Q: The target is an integrase core domain protein from Prevotellaceae.

Target sequence: MLIPPIPNRVSIEQRPEDASGQTMGDWEMDTIVGKDGKGAIVTLVEKKSSFMLMEKLDTGKQAVPLAHTVVNLLKELPVPIRTITTDNGSEFAAHEIIARELGTVVYFAHPYCSWEKGV

Starting minibinder: MSVRELKRKMKYLTGEELDMVTDAFVEILKRDIIANHANTIKEYKEVMEKGAKPKAVKLLNKLL

Structure prediction before any mutation:
Amino acid sequence: MLIPPIPNRVSIEQRPEDASGQTMGDWEMDTIVGKDGKGAIVTLVEKKSSFMLMEKLDTGKQAVPLAHTVVNLLKELPVPIRTITTDNGSEFAAHEIIARELGTVVYFAHPYCSWEKGV
Amino acid sequence: MSVRELKRKMKYLTGEELDMVTDAFVEILKRDIIANHANTIKEYKEVMEKGAKPKAVKLLNKLL
Repeated sequence: MLIPPIPNRVSIEQRPEDASGQTMGDWEMDTIVGKDGKGAIVTLVEKKSSFMLMEKLDTGKQAVPLAHTVVNLLKELPVPIRTITTDNGSEFAAHEIIARELGTVVYFAHPYCSWEKGV
Repeated sequence: MSVRELKRKMKYLTGEELDMVTDAFVEILKRDIIANHANTIKEYKEVMEKGAKPKAVKLLNKLL
């Protein structure tokens, strides 16, 4: 089964060049799935400070619930949010919800170029 | 241990272990914000006050 493309993705090439951890506000978003294929969490790391947040994804890697989890993690903390960078996983297809609710932009690494996210 | 190393080690956990570690991390983070990151939190509060996120500052003050 083919995985549908992420709608309206914003390429990492459009991200500010200094979004590599030199100032506060640049975040990296990832998911981790248990080795048995069960359980999933989302992680968010602020690149300058290495401040890390994580939360369980009760519905797995479904895009809309993941987006709401990310919003809830970040909206209540007094942390700057300038950029969020992630890979091209289909679980990030609802990135526009995240961008709208947090006043940010979610940037996507080039396919097969996961090192572009940084840590 | 770095964040990158931590994330790598978490990939070796089962889903049940991942859930337990995540719950423990969240509880430790709440405690550690209060006890161990006061200077970082102060810097965040100052930036956020300039960025007009007053609800976030109020929540952070409750955690401290």

A: All structures and outcomes here are computed predictions, not laboratory measurements.

Q: What does Phe25Tyr, in the binder's second helix, do in the first round?

A: Predicted affinity is higher, and this variant becomes the template, the design that further replacements build on. The starting binder has no reliable placement on the target. Tyr25 now lies against target Met52 and Met54 and hydrogen-bonds to the backbone of Met52. Its ring suits these nonpolar side chains, while its hydroxyl probably helps fix the binder's position.

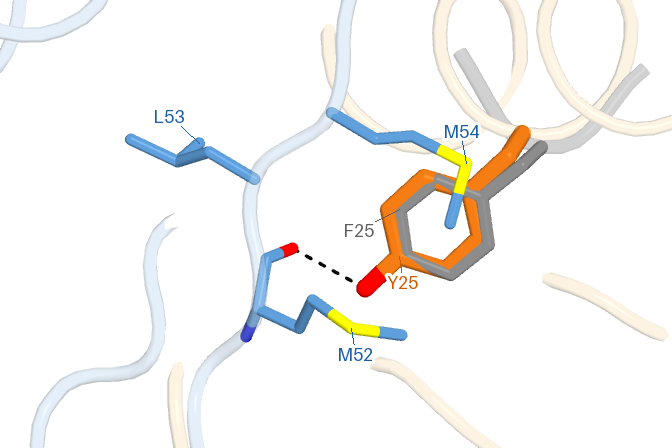
Phe25Tyr, with the old side chain in gray, the new one in orange, and target Met52, Leu53 and Met54 in blue. Each close-up shows one of several predicted models, with close polar atoms joined by dashes; the description keeps to bonds found in a majority of the models.

Q: What about Thr14Trp, in the loop between the binder's first two helices?

A: It gives much lower predicted affinity, so Thr14 stays. Threonine rests against target Lys35 and Asp36, whereas the tryptophan variant cannot be placed with confidence. The bulky indole may not fit where the two loops meet.

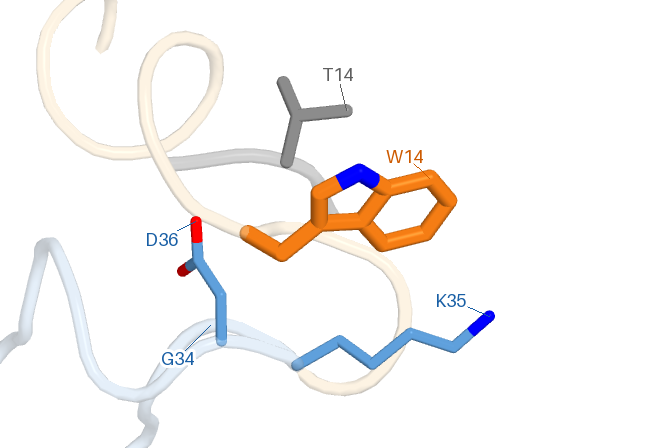
Thr14Trp beside target Gly34, Lys35 and Asp36.

Q: How does Leu18Glu, in the second helix, fare?

A: Predicted affinity is lower, and the template keeps leucine. Leu18 sits against target Ile32 and Ile41, and with glutamate the binding arrangement becomes uncertain. Burying a charge against two hydrophobic side chains is likely to be costly.

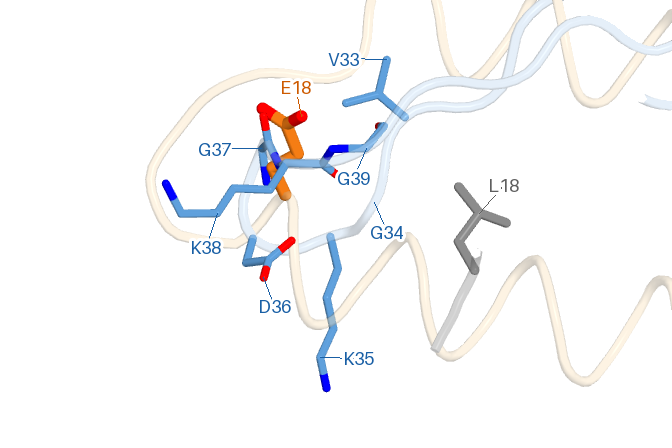
Leu18Glu overlaid on the template's pose, with the target stretch from Val33 to Gly39.

Q: And Met10Gln, in the first helix?

A: This round ends with far lower predicted affinity, and the replacement is dropped. Binder Met10 touches target Met54, but the glutamine variant has no dependable pose. Glutamine is similar in length, so its polar amide is the likely mismatch with that nonpolar partner.

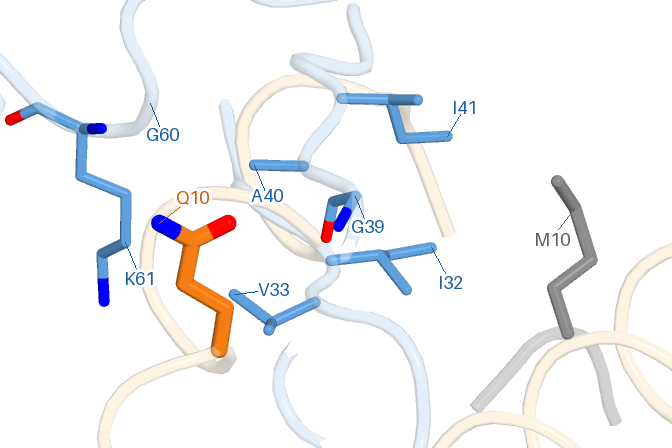
Met10Gln overlaid on the template's pose, with target residues including Ile32, Val33 and Ile41.

Q: What happens with Leu13Asn, in the binder's loop?

A: Predicted affinity is much lower, so leucine remains. The backbone of Leu13 hydrogen-bonds to the backbone of target Lys35, and with asparagine the docking is unresolved. Asparagine could in principle make the same bond, so that contact alone does not explain the loss. It may favor a different loop shape.

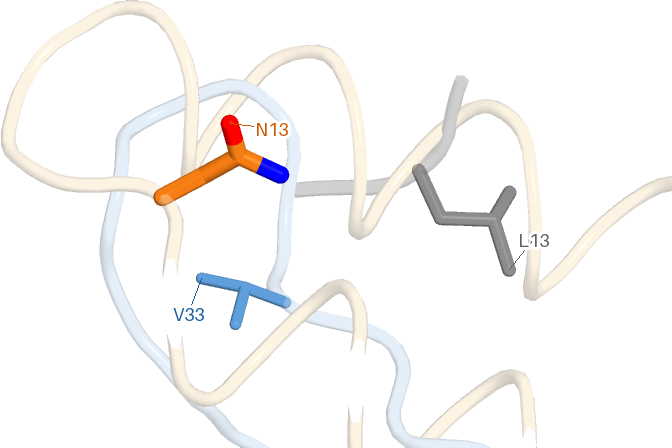
Leu13Asn overlaid on the template's pose, near target Val33.

Q: What comes of Tyr44Phe, in the third helix?

A: Predicted affinity is about the same, and the template stands. Tyr44 leans on target Phe51, while phenylalanine makes no consistent contact. That aromatic pairing seems to contribute little in this template.

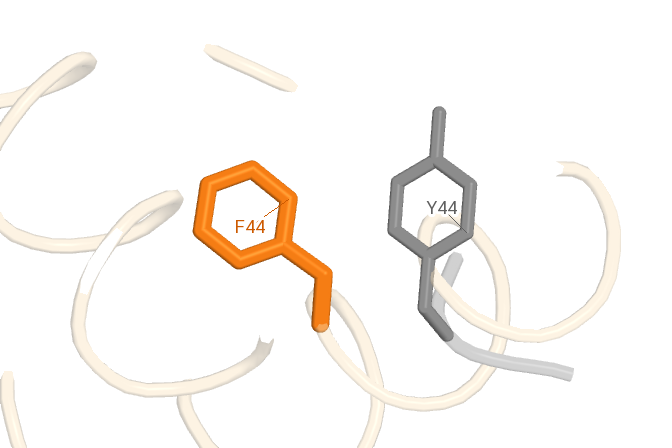
Tyr44Phe, with the old binder overlaid on the new pose and no target residue close enough to draw.

Q: And Gly15Thr, at the start of the second helix?

A: There is little change in predicted affinity, so Gly15 is retained. Threonine keeps the hydrogen bond from this position's backbone to target Asp36, adds bonds to Asp36 and the backbone of target Gly39, and touches target Lys38 and Gly39. However, the binder shifts and its Thr14 loses contact with Asp36, which may offset the gains.

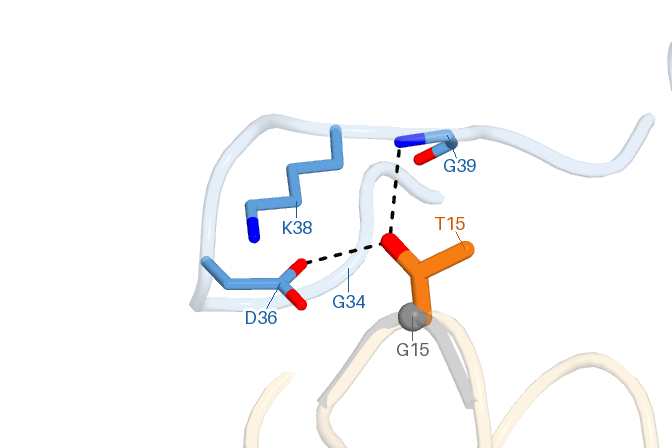
Gly15Thr with target Gly34, Asp36, Lys38 and Gly39.

Q: What if Leu6Asp and Lys11Arg, in the first helix, are combined with Gly15Asp?

A: Together they give far lower predicted affinity, and none is kept. In the template, Leu6 meets target Met52, Lys11 grazes target Ile32, Val33 and Lys35, and the Gly15 backbone bonds to target Asp36. The variant has no trustworthy placement. Aspartate could be unfavorable beside either nonpolar Met52 or acidic Asp36, but the three effects cannot be separated.

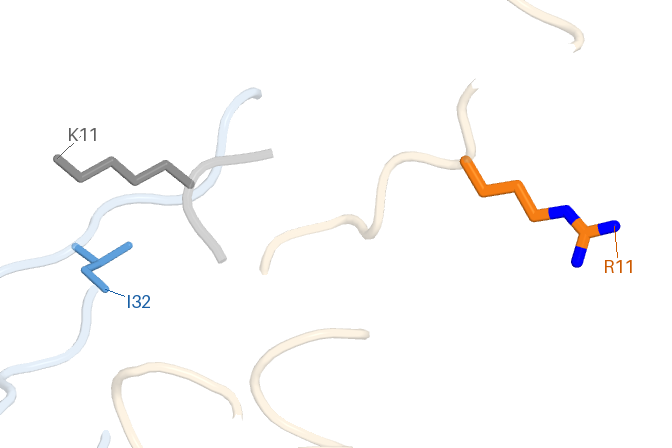
Lys11Arg overlaid on the template's pose, near target Ile32.

Q: How does Val3Pro, near the start of the first helix, turn out?

A: Predicted affinity is higher, and Pro3 joins the template. Valine contacts target Val45, Ser50 and Met52. Proline keeps the first two, and binder Lys7 now reaches target Thr43. Proline is often tolerated in a helix's first turn, and its rigidity may help seat this end of the binder.

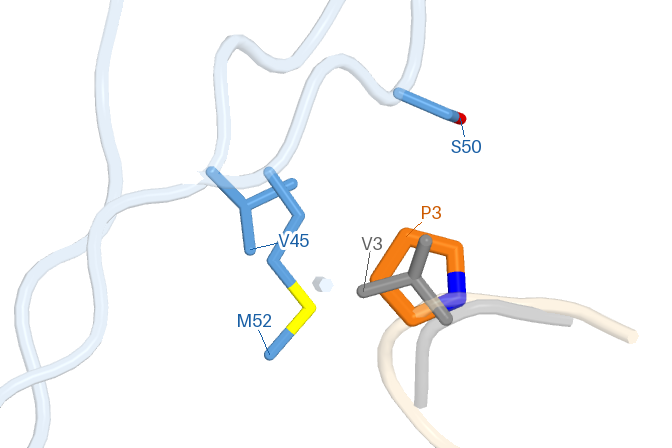
Val3Pro with target Val45, Ser50 and Met52.

Q: What does Tyr25Phe, restoring the original residue, do in this template?

A: The reversal leaves predicted affinity lower, so Tyr25 stays. Phenylalanine still lies against target Met52 and Met54 but cannot hydrogen-bond to the Met52 backbone. New contacts from binder Arg4 to the backbone of target Gly118, and from binder Leu6 to Met52, do not compensate. As in the first round, the hydroxyl appears to matter.

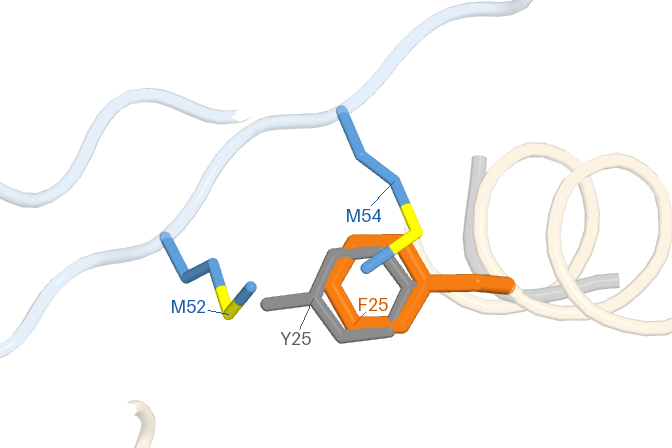
Tyr25Phe with target Met52 and Met54.

Q: What about Asp23Glu, in the second helix?

A: Predicted affinity holds roughly level, and the replacement is not adopted. Asp23 forms a salt bridge with target Lys56, while the longer glutamate finds no stable partner. Binder Thr22 also loses touch with Lys56, but binder Asp19 takes over the salt bridge, which may cushion the change.

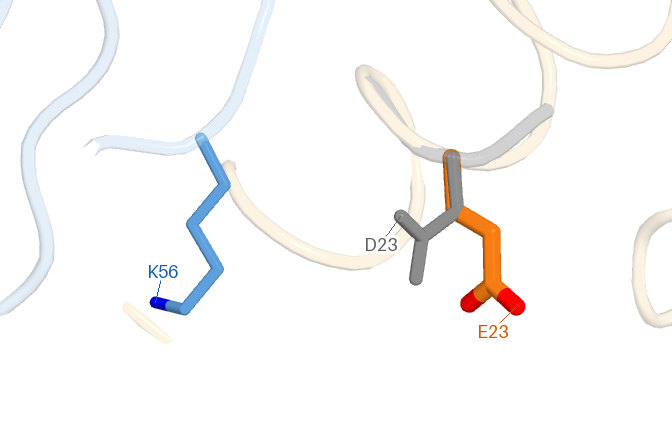
Asp23Glu with target Lys56.

Q: And Tyr12Phe in the first helix, together with Asp19Leu and Ile34Glu in the second?

A: The combination has higher predicted affinity, and all three enter the template. Position 12 only brushes target Lys35 with either ring, and position 34 has no persistent contact before or after. Leu19 keeps the contact with target Lys56 and adds target Gly39, while binder Arg4 gains a hydrogen bond to the backbone of target Gly118. Leucine may suit the hydrocarbon part of the lysine, but no single replacement can take the credit.

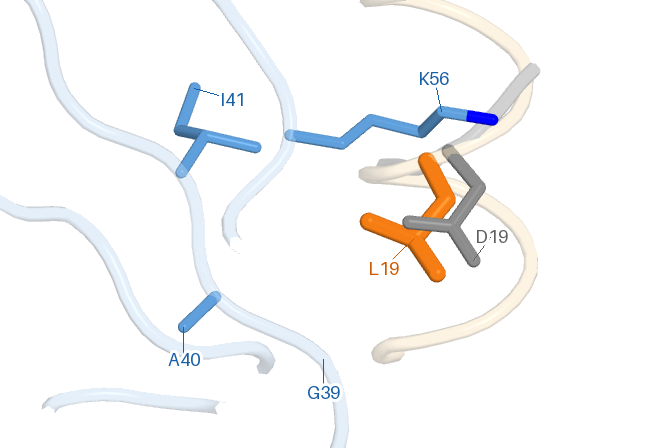
Asp19Leu with target Gly39, Ala40, Ile41 and Lys56.

Q: What follows from Ile33Arg in the second helix, with Val57His and Leu63His in the third?

A: Predicted affinity is essentially unchanged, and the template remains as it is. Val57 touches target Met24, while Ile33 and Leu63 skim target Leu77 and Phe51, respectively. None of the new side chains engages the target consistently, though binder Leu6 picks up target Met52. The lost contacts look peripheral.

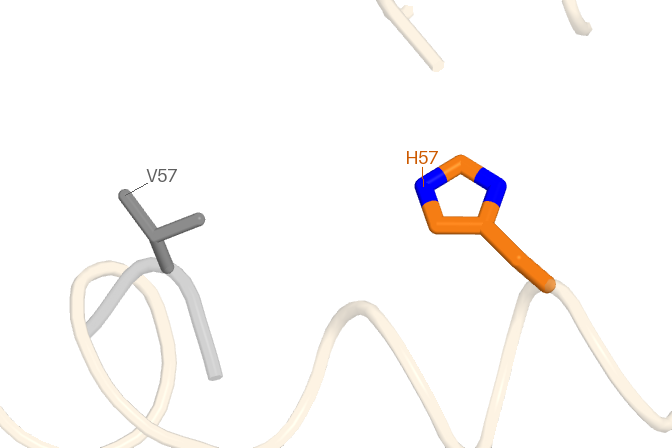
Val57His, with the old binder overlaid on the new pose and no target residue within drawing range.

Q: How does Met10Tyr, in the first helix, compare?

A: Its predicted affinity is far lower, so methionine stays. Tyrosine keeps the contact with target Met54 and adds target Ile32 and Ile41, yet binder Arg4 loses its bond to target Gly118 and binder Thr22 parts from target Lys56. The rigid ring may disturb the wider fit. Taken with the glutamine result, this suggests a site that prefers a flexible, nonpolar side chain.

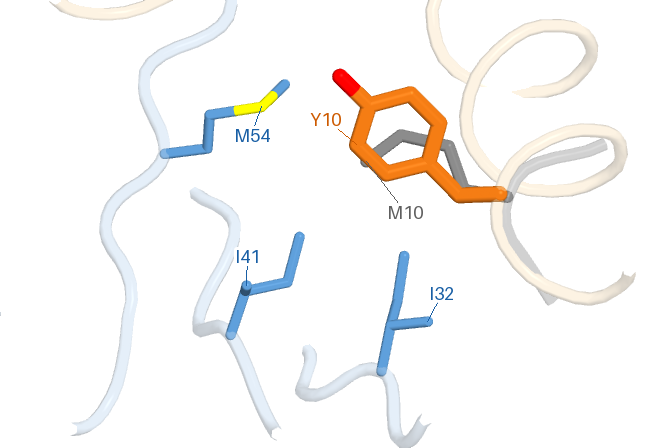
Met10Tyr with target Ile32, Ile41 and Met54.

Q: What does Asn61Lys do in the third helix?

A: It makes no appreciable difference to predicted affinity and is not carried forward. Asn61 touches target Ser49, whereas lysine has no lasting contact, so that interaction seems dispensable.

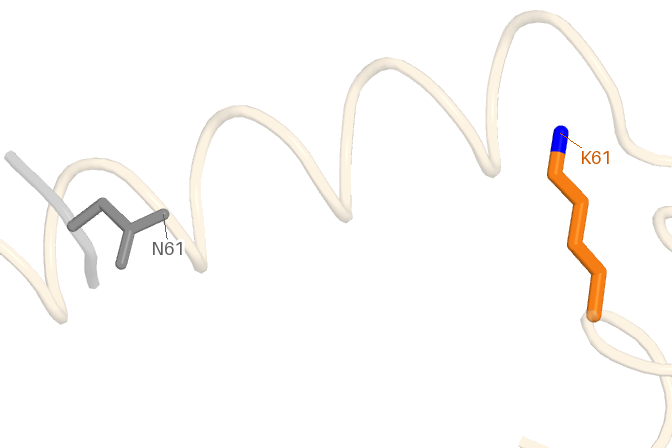
Asn61Lys, with the old binder overlaid on the new pose and no target residue near enough to show.

Q: And Tyr25Val, in the second helix?

A: Predicted affinity is much lower, and tyrosine is kept. Valine still touches target Met54 but loses both the packing and the hydrogen bond with target Met52. A new contact between binder Met48 and target Met24 does not make up for this. Phenylalanine costs less in an earlier template, suggesting that the ring's reach matters as well as the hydroxyl.

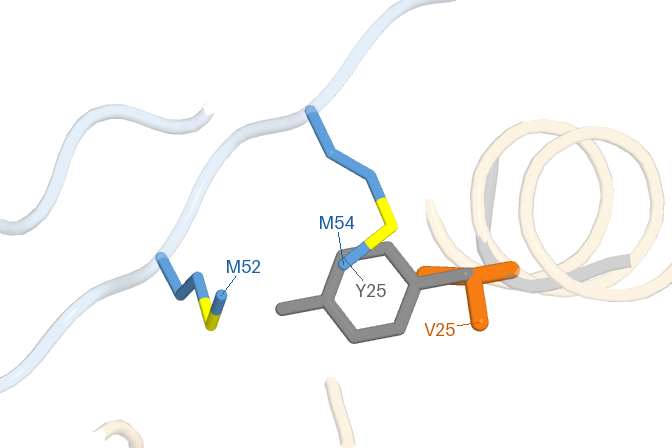
Tyr25Val with target Met52 and Met54.

Q: What about Pro54Lys, in the third helix?

A: Predicted affinity is far higher, making this variant the template. Neither residue has a steady contact with the target, so the effect is probably indirect. Binder Val26 now meets target Met54 and binder Ile41 meets target Met24 and Glu46, while binder Thr22 loses target Lys56. Proline within a helix interrupts backbone hydrogen bonding, so removing it may let the helices sit more favorably.

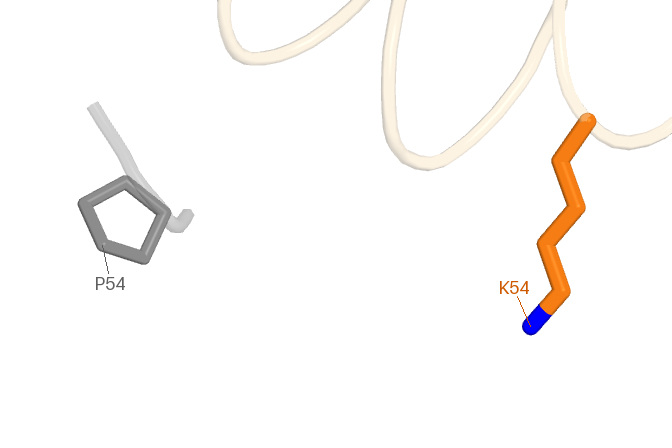
Pro54Lys, with the old binder overlaid on the new pose and no target residue close enough to draw.

Q: Which design is best overall?

A: The Pro54Lys variant, which also carries Val3Pro, Tyr12Phe, Asp19Leu, Phe25Tyr and Ile34Glu. Its predicted affinity is far higher than the starting binder's, and its interface is modelled with confidence.

Final sequence: MSPRELKRKMKFLTGEELLMVTDAYVEILKRDIEANHANTIKEYKEVMEKGAKKKAVKLLNKLL

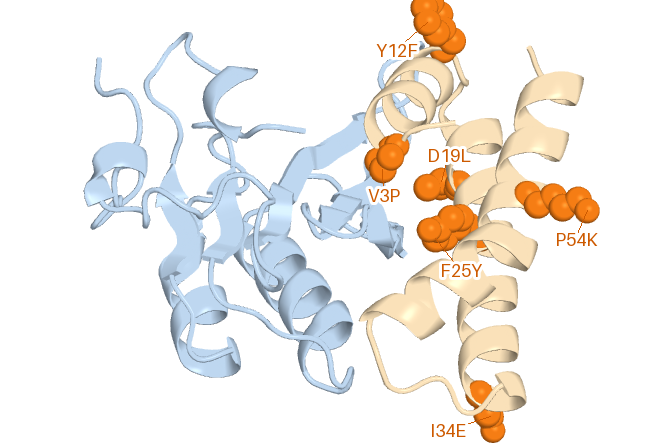
The whole final complex, with the target in pale blue, the binder in pale orange, and side chains that differ from the start as orange spheres.

Q: What does this target want from a binder?

A: The predictions favor well-fitted, largely nonpolar cover for the target's strands around Ile32, Ile41, Met52 and Met54. On the binder, that means flexible methionine at 10, hydrophobic leucine at 18, and tyrosine at 25, whose hydroxyl reaches the target backbone. They also favor keeping binder Leu13 and Thr14 against the target loop at Lys35 and Asp36. Proline is preferred to valine at 3, near a helix start, but lysine is strongly preferred to proline at 54.

The final model also has salt bridges from binder Lys7 to target Asp30 and from binder Asp23 to target Lys56, with binder Leu29, Ile41, Tyr44 and Met48 gathered around target Phe51. Of these binder positions, only 23 and 44 are varied, and both tolerate a conservative replacement.

The predictions argue against a negative charge at 18, a polar amide or bulky ring at 10, asparagine at 13, tryptophan at 14, and losing the hydroxyl or ring at 25. They favor extra contacts only where the rest of the interface can accommodate them.